The target is HicA from Fibrobacter, the toxin of a toxin-antitoxin pair. The site is mostly helical, with aromatic side chains bordered by acidic and basic ones.

Target sequence: MQPYISNNKDIRDFVLNILKSKKWEIARHGKHVILRHIEEGANKIFSIPCTPSDSRAFSNFCRDYYRYVREFLIQSGKIQNSIA

The binder is a 126-residue nanobody, numbered sequentially along its chain, with the starting sequence: EVQLLESGGGEVQPGGSLRLSCAASGFSRRIYILSWYRQAPGKQREWVSTIKPGGVTNYAESVKGRFTISRDNAKNTLYLQMSSLRAEDTAVYYCAAALPVVPENYEPPPGEMDYWGQGTLVTVKP

The predicted pose of the binder on its target:
């Protein structure tokens, strides 16, 4: 049974896909929903925009997620930092 | 039904520019990772560039600084602006889409793409 994620379809679909990796979990904190990274060495949560009125909410959430994931993979030695 | 259709290929002289387009239909485009790949004759298909939800972009080292990937979500279109073209950029260019995240691969391999276009040929004359 899928828990509540967000009223925004794009955010909901994006998070559902993240959960398929089994490296993240979702939890409810009062009326807020959080996405938590559960891999070894991770210590990150995201607040999920549940009823966003800002048209940029989806893009901002996705940007923050991918930037964090890239940083985590670099720190864990799974990818190289190619910014040089 | 998901469909991707490339356009904008052609012949160009070295140092020239082209803009490739990829029209997408049949799915929510906002959650997909969109990529360009290319394949020269007799070579393996290689990754060129990716744009992810939220606007995060990545480029193969061989094209960094010369190519720009972008997307227009209102038009459901992916673009590749190519400049300073070289003979080694000659290839069939493909757009591709996948649902987000392959955590071990920031540069997704071709086998992780769910949908492919038919390709558009770019020829950079010697």
């Amino acid at each position: 049974m899928q828990p509540y994620i967000s009223n925004n379809k794009d955010i909901r679909d994006f998070v559902l896909n993240i959960l398929k990796s089994k490296k993240w979990e979702i939890a409810r904190h009062g009326k807020h929903v959080i996405l938590r990274h559960i891999e070894e060495g991770a210590n990150k949560i995201f607040s999920i925009p549940c009823t966003p009125s800002d048209s940029r909410a989806f893009s901002n959430f996705c940007r923050d997620y991918y930037r964090y994931v890239r940083e985590f993979l670099i720190q864990s030695g799974k990818i190289q930092n190619s910014i040089a | 039904e998901v469909q991707l259709l490339e356009s904008g290929g052609g012949e160009v002289q070295p140092g020239g520019s082209l803009r490739l387009s990829c029209a997408a239909s049949g799915f929510s485009r906002r959650i997909y990772i969109l990529s360009w790949y290319r394949q020269a004759p007799g070579k393996q298909r290689e990754w060129v560039s990716t744009i992810k939800p939220g606007g995060v972009t990545n480029y193969a080292e061989s094209v960094k600084g010369r190519f720009t990937i972008s997307r227009d979500n209102a038009k459901n279109t992916l673009y590749l602006q190519m400049s300073s073209l070289r003979a080694e950029d000659t290839a069939v260019y493909y757009c591709a889409a996948a649902l987000p995240v392959v955590p071990e691969n920031y540069e997704p391999p071709p086998g992780e793409m769910d949908y492919w276009g038919q390709g558009t040929l770019v020829t950079v004359k010697p």

All structures, and all judgments of how a substitution affects binding, are computed rather than measured.

In the starting model, R30 of the binder's CDR1 forms a salt bridge with target D10, while binder I31 and the CDR2 residue P53 both rest against target F14 and F58. CDR3 reaches target N17, K23, R70 and I79. Each variant is compared with the working design, the best sequence up to that point.

The first substitution is V101G, for which predicted binding worsens. Binder V101, in CDR3, has no stable target contact, yet the glycine variant cannot be placed reliably on the target. The contacts do not explain the loss.

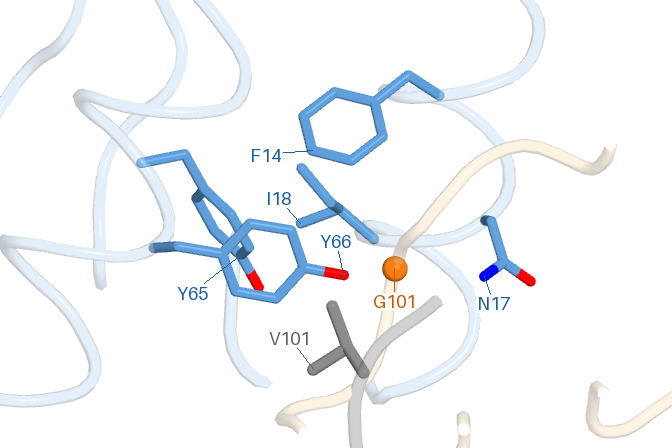
V101G is shown with the old side chain in gray, the new residue in orange and target F14, N17, I18, Y65 and Y66 in blue. Each close-up shows one of several predicted models, with close polar atoms joined by dashes; the description keeps to bonds found in a majority of the models.

The P53W variant is predicted to bind worse. Binder P53 nestles among target F14, F58, C62 and Y66, whereas tryptophan gives no dependable binding geometry. The indole is probably too large for a space that suits the compact proline ring.

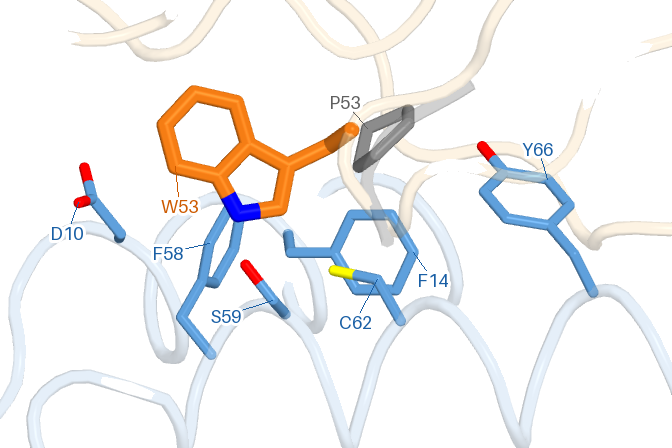
P53W is overlaid on the earlier pose, near target F14, F58, C62 and Y66.

Incorporating K52E and E104F is expected to reduce affinity. Binder K52 lies against target Y66, and binder E104 forms a salt bridge with target K23. Reversing one charge and removing the other leaves the pose uncertain, and this variant does not separate their effects.

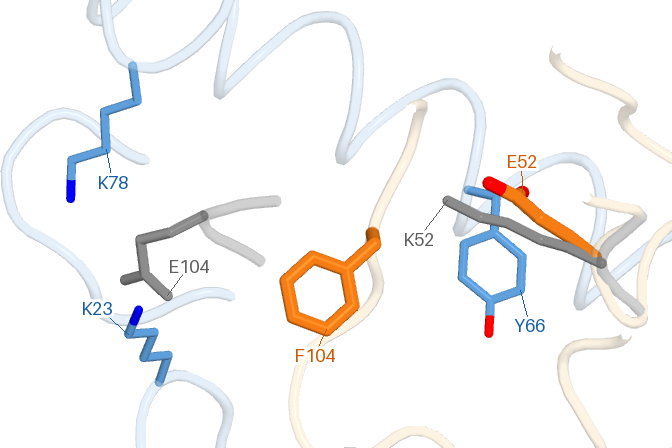
K52E and E104F are overlaid on the earlier pose, with target K23, Y66 and K78.

With P100G, modelled binding weakens. The backbone of binder P100 hydrogen-bonds to target N17, and the variant has no well-defined placement. Glycine could make the same backbone bond, so the loss may reflect a more flexible CDR3.

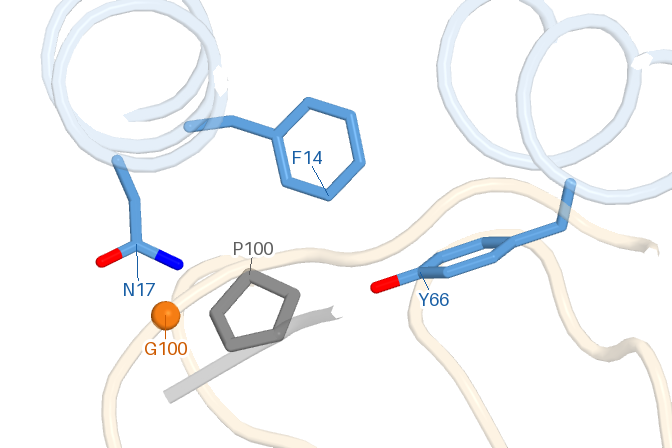
P100G is overlaid on the earlier pose, beside target F14, N17 and Y66.

The E104A variant is computed to bind less well. Alanine cannot keep the salt bridge to target K23, and the complex becomes uncertain. This suggests that the charge pair helps anchor CDR3.

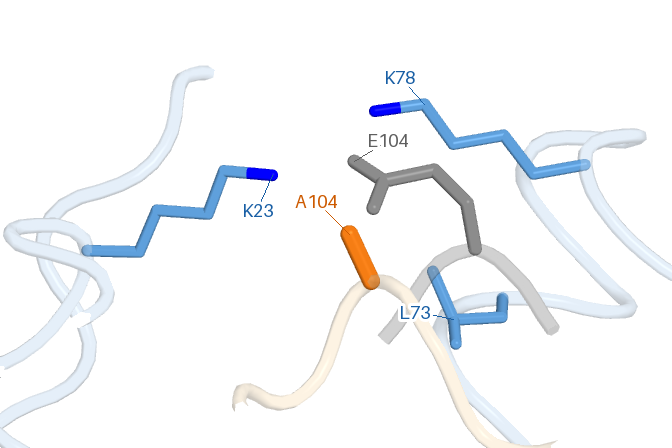
E104A is shown with target K23, L73 and K78.

Introducing R30I and I31L into CDR1 lowers predicted affinity. Binder R30 pairs with target D10, and binder I31 fits against target D10, D13, F14 and F58. The variant has no reliable pose, which could reflect the lost charge, the altered branching or both.

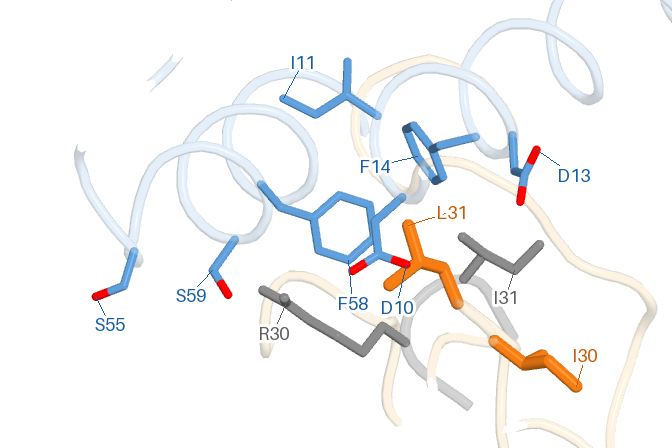
R30I and I31L are overlaid on the earlier pose, near target D10, D13, F14 and F58.

For P100L, the prediction is weaker binding. The backbone bond to target N17 can no longer be assigned, since the placement is unresolved. Both glycine and leucine fall short, suggesting that proline's constrained ring matters more than bulk.

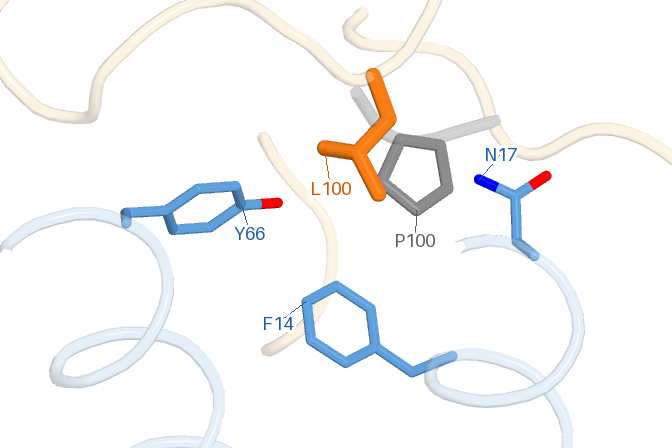
P100L is shown with target F14, N17 and Y66.

The S28K variant is predicted to bind better and becomes the working design. In CDR1, the serine only grazes target D10 and the lysine only grazes target K9, but neighbouring binder R29 gains a salt bridge with target D13. The benefit may therefore be indirect, through a loop adjustment or added positive charge near this acidic patch.

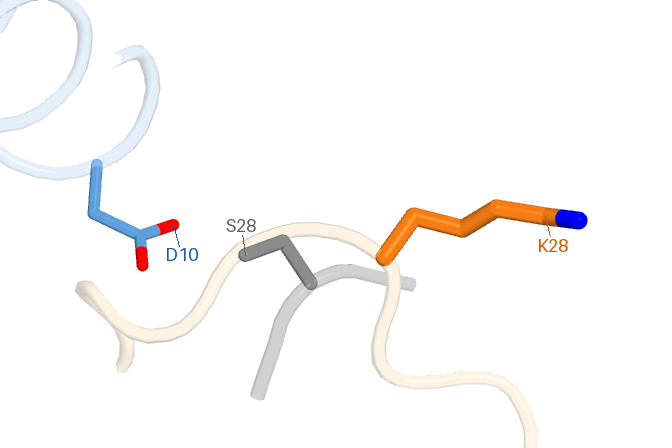
S28K is shown with target D10.

Adding K52F to this design is expected to reduce affinity. The CDR2 lysine leans on target Y66. Phenylalanine could in principle do likewise, but no trustworthy pose emerges, and the contacts leave the cause open.

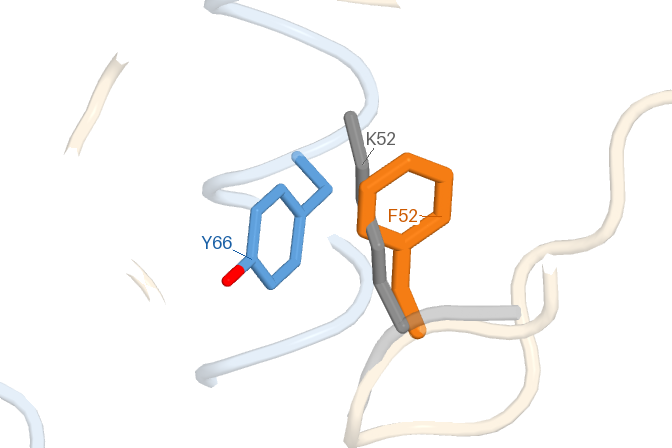
K52F is shown with target Y66.

When P100L is made in the design carrying S28K, computed binding worsens sharply. Binder P100 here makes only light contact with target N17 and Y66, and the leucine variant cannot be positioned with confidence. So large a loss from so little contact again points to loop shape.

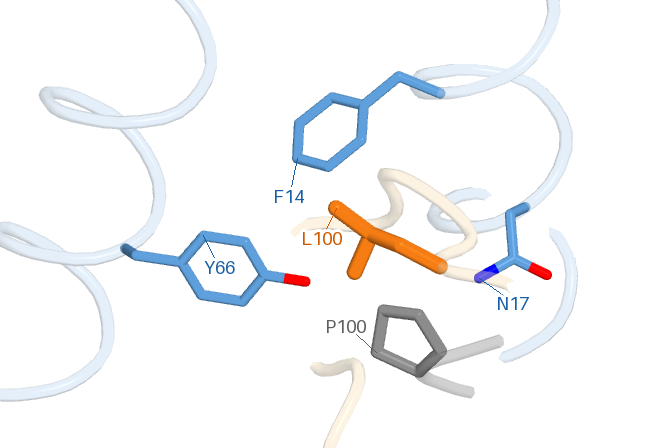
P100L is overlaid on the earlier pose, with target F14, N17 and Y66.

The V101G variant of this working design is predicted to bind worse. The valine now brushes target N17 and S21, while glycine leaves the binding mode unsettled. These marginal contacts offer little explanation.

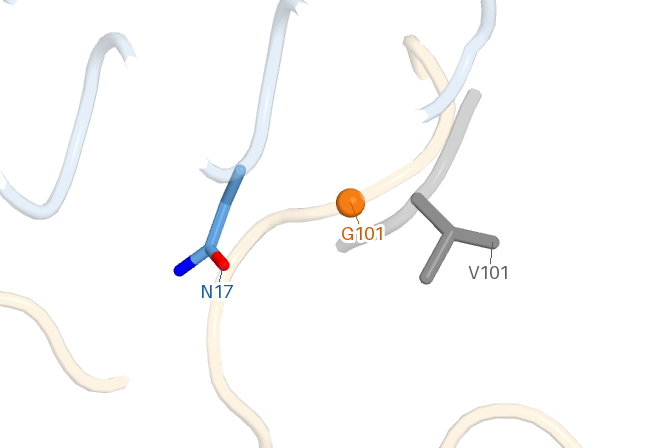
V101G is shown with target N17.

Incorporating I31L and P100D greatly reduces predicted affinity. Binder I31 sits against target D13, F14 and F58, binder P100 skims target N17 and Y66, and the variant has no dependable pose. Aspartate removes the proline constraint and may bring a charge near aromatic surface, although its share of the loss is unknown.

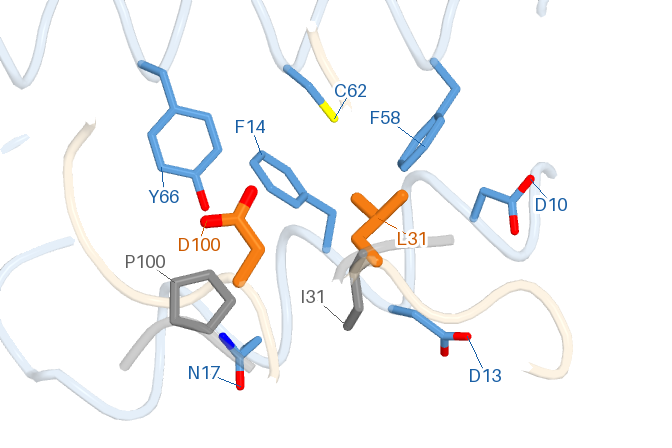
I31L and P100D are overlaid on the earlier pose, near target D13, F14, N17, F58 and Y66.

With I31L and P103L together, modelled binding falls steeply. Binder I31 contacts target D13, F14 and F58, and P103 in CDR3 meets target V69. Neither leucine can be placed reliably. Poorer CDR1 fit and a looser CDR3 are both plausible causes.

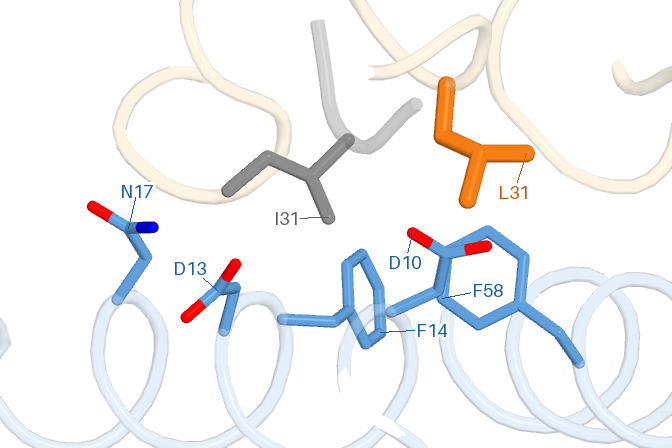
I31L is shown with target D10, D13, F14, N17 and F58.

The variant combining K52F and V101G is predicted to bind far better, and both substitutions are carried forward. Binder F52 keeps the lysine's contact with target Y66, while binder G101 lightly touches target I18 as well as N17 and S21. Each substitution alone is unfavourable in the same working design, so the gain belongs to the pair. Glycine may let CDR3 accommodate the new aromatic ring, but the small contact changes do not establish this.

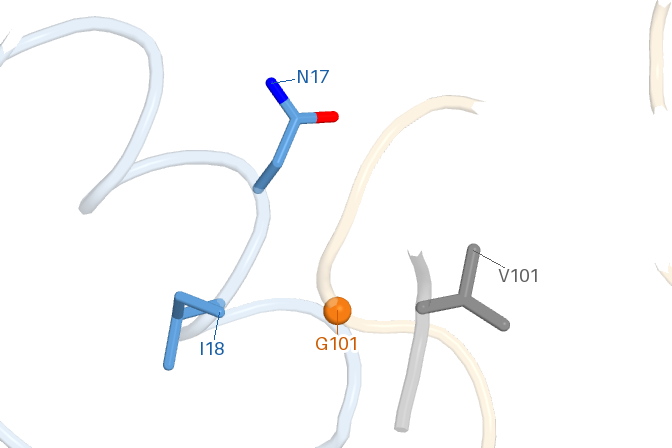
V101G is shown with target N17 and I18.

Introducing L99G is expected to cut affinity severely. Binder L99, in CDR3, makes only a glancing contact with target N17, which glycine loses. In CDR1, I31 also loses its packing against target D13 and F14, although binder R29 gains a salt bridge with target D10. The leucine may support the arrangement of the binding loops.

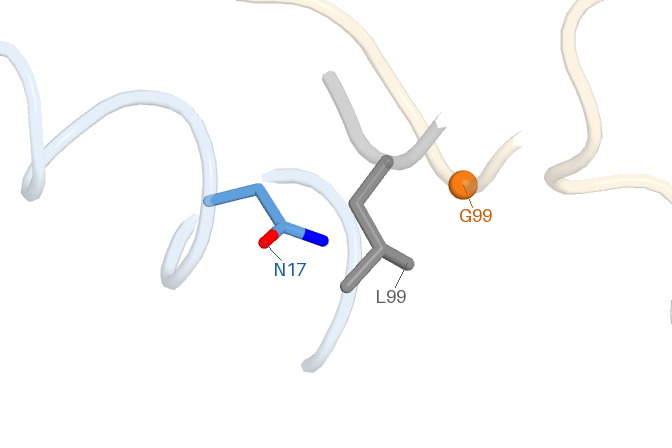
L99G is shown with target N17.

For Y106F, predicted binding improves, and the substitution joins the working design. The CDR3 tyrosine lies against target R70 and I79, whereas phenylalanine settles among target Y66, V69, R70 and L73. Removing the hydroxyl probably suits this largely nonpolar stretch of helix. Backbone hydrogen bonds also appear from binder T57 to target R70 and from binder G101 to target Y65, and binder V102 gains contact with target S21.

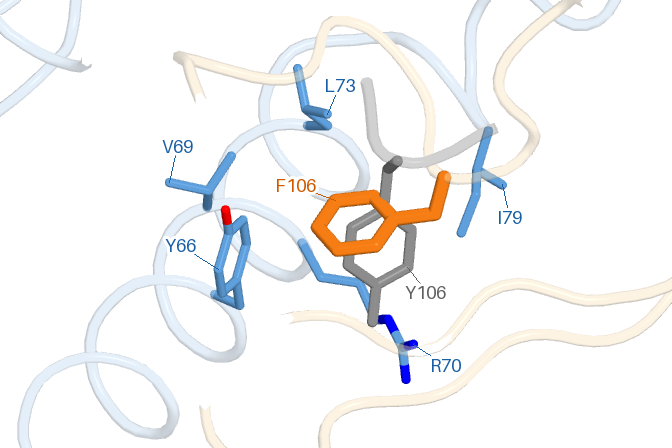
Y106F is shown with target Y66, V69, R70, L73 and I79.

The F106E variant is computed to bind far worse. Glutamate keeps none of the ring's contacts with target Y66, V69, R70 and L73, and the binder adopts a different pose. Despite the charge on target R70, this patch appears to favour nonpolar packing over an acidic partner.

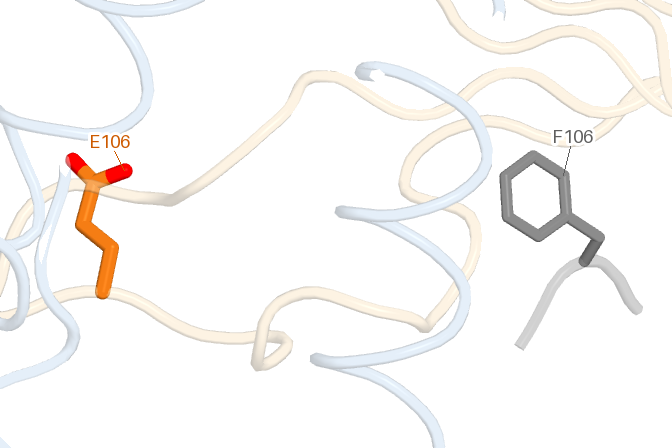
F106E is shown with the old binder overlaid on the new pose and no target residue close enough to draw.

Incorporating V56L leaves predicted affinity about the same, so the working design retains valine. This CDR2 side chain keeps its contact with target Y66 and exchanges target R63 for R67, while binder T57 loses its hydrogen bond to target R70. The position seems to tolerate a slightly larger aliphatic group without net benefit.

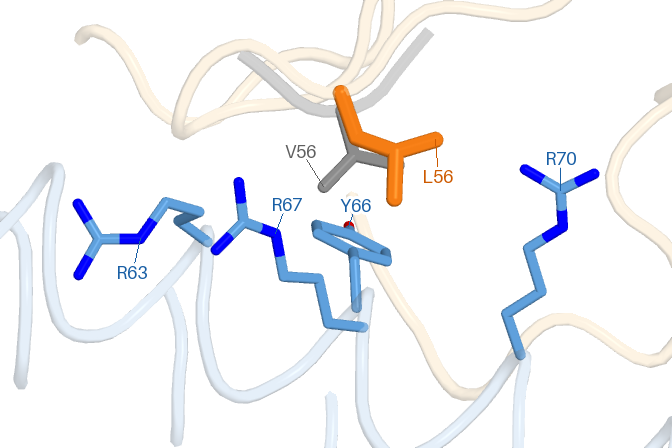
V56L is shown with target R63, Y66, R67 and R70.

The best design overall carries S28K, K52F, V101G and Y106F. It is predicted to bind far better than the start, with a confidently modelled interface.

Final sequence: EVQLLESGGGEVQPGGSLRLSCAASGFKRRIYILSWYRQAPGKQREWVSTIFPGGVTNYAESVKGRFTISRDNAKNTLYLQMSSLRAEDTAVYYCAAALPGVPENFEPPPGEMDYWGQGTLVTVKP

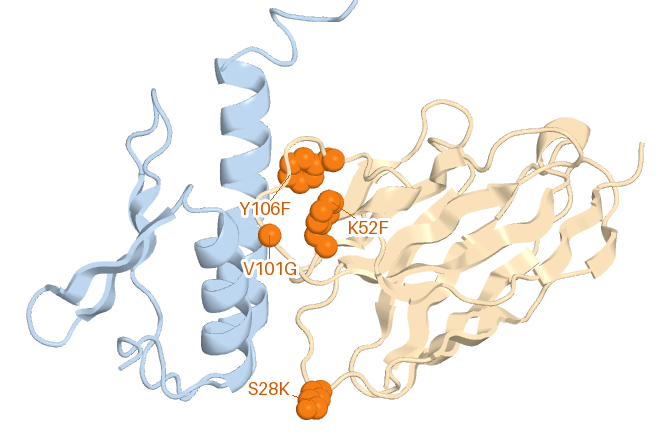
The final complex is shown with the target in pale blue, the binder in pale orange and the side chains that differ from the start as orange spheres.

The predictions favour a binder that covers target F14, F58 and Y66 with closely fitting nonpolar side chains. Binder I31 and a compact P53 serve this role, alongside valine or leucine at position 56, and F106 extends the packing to target V69 and L73. Complementary charges flank this core: binder R29 and R30 pair with target D13 and D10, apparently helped by binder K28, and binder E104 pairs with target K23. Binder L99 and P100 are worth retaining, probably for loop shape, while F52 and G101 are favoured together although neither helps alone. In the binder, the predictions argue against tryptophan at 53, glycine at 99, replacing the proline at 100, removing the acid at 104 and introducing one at 106.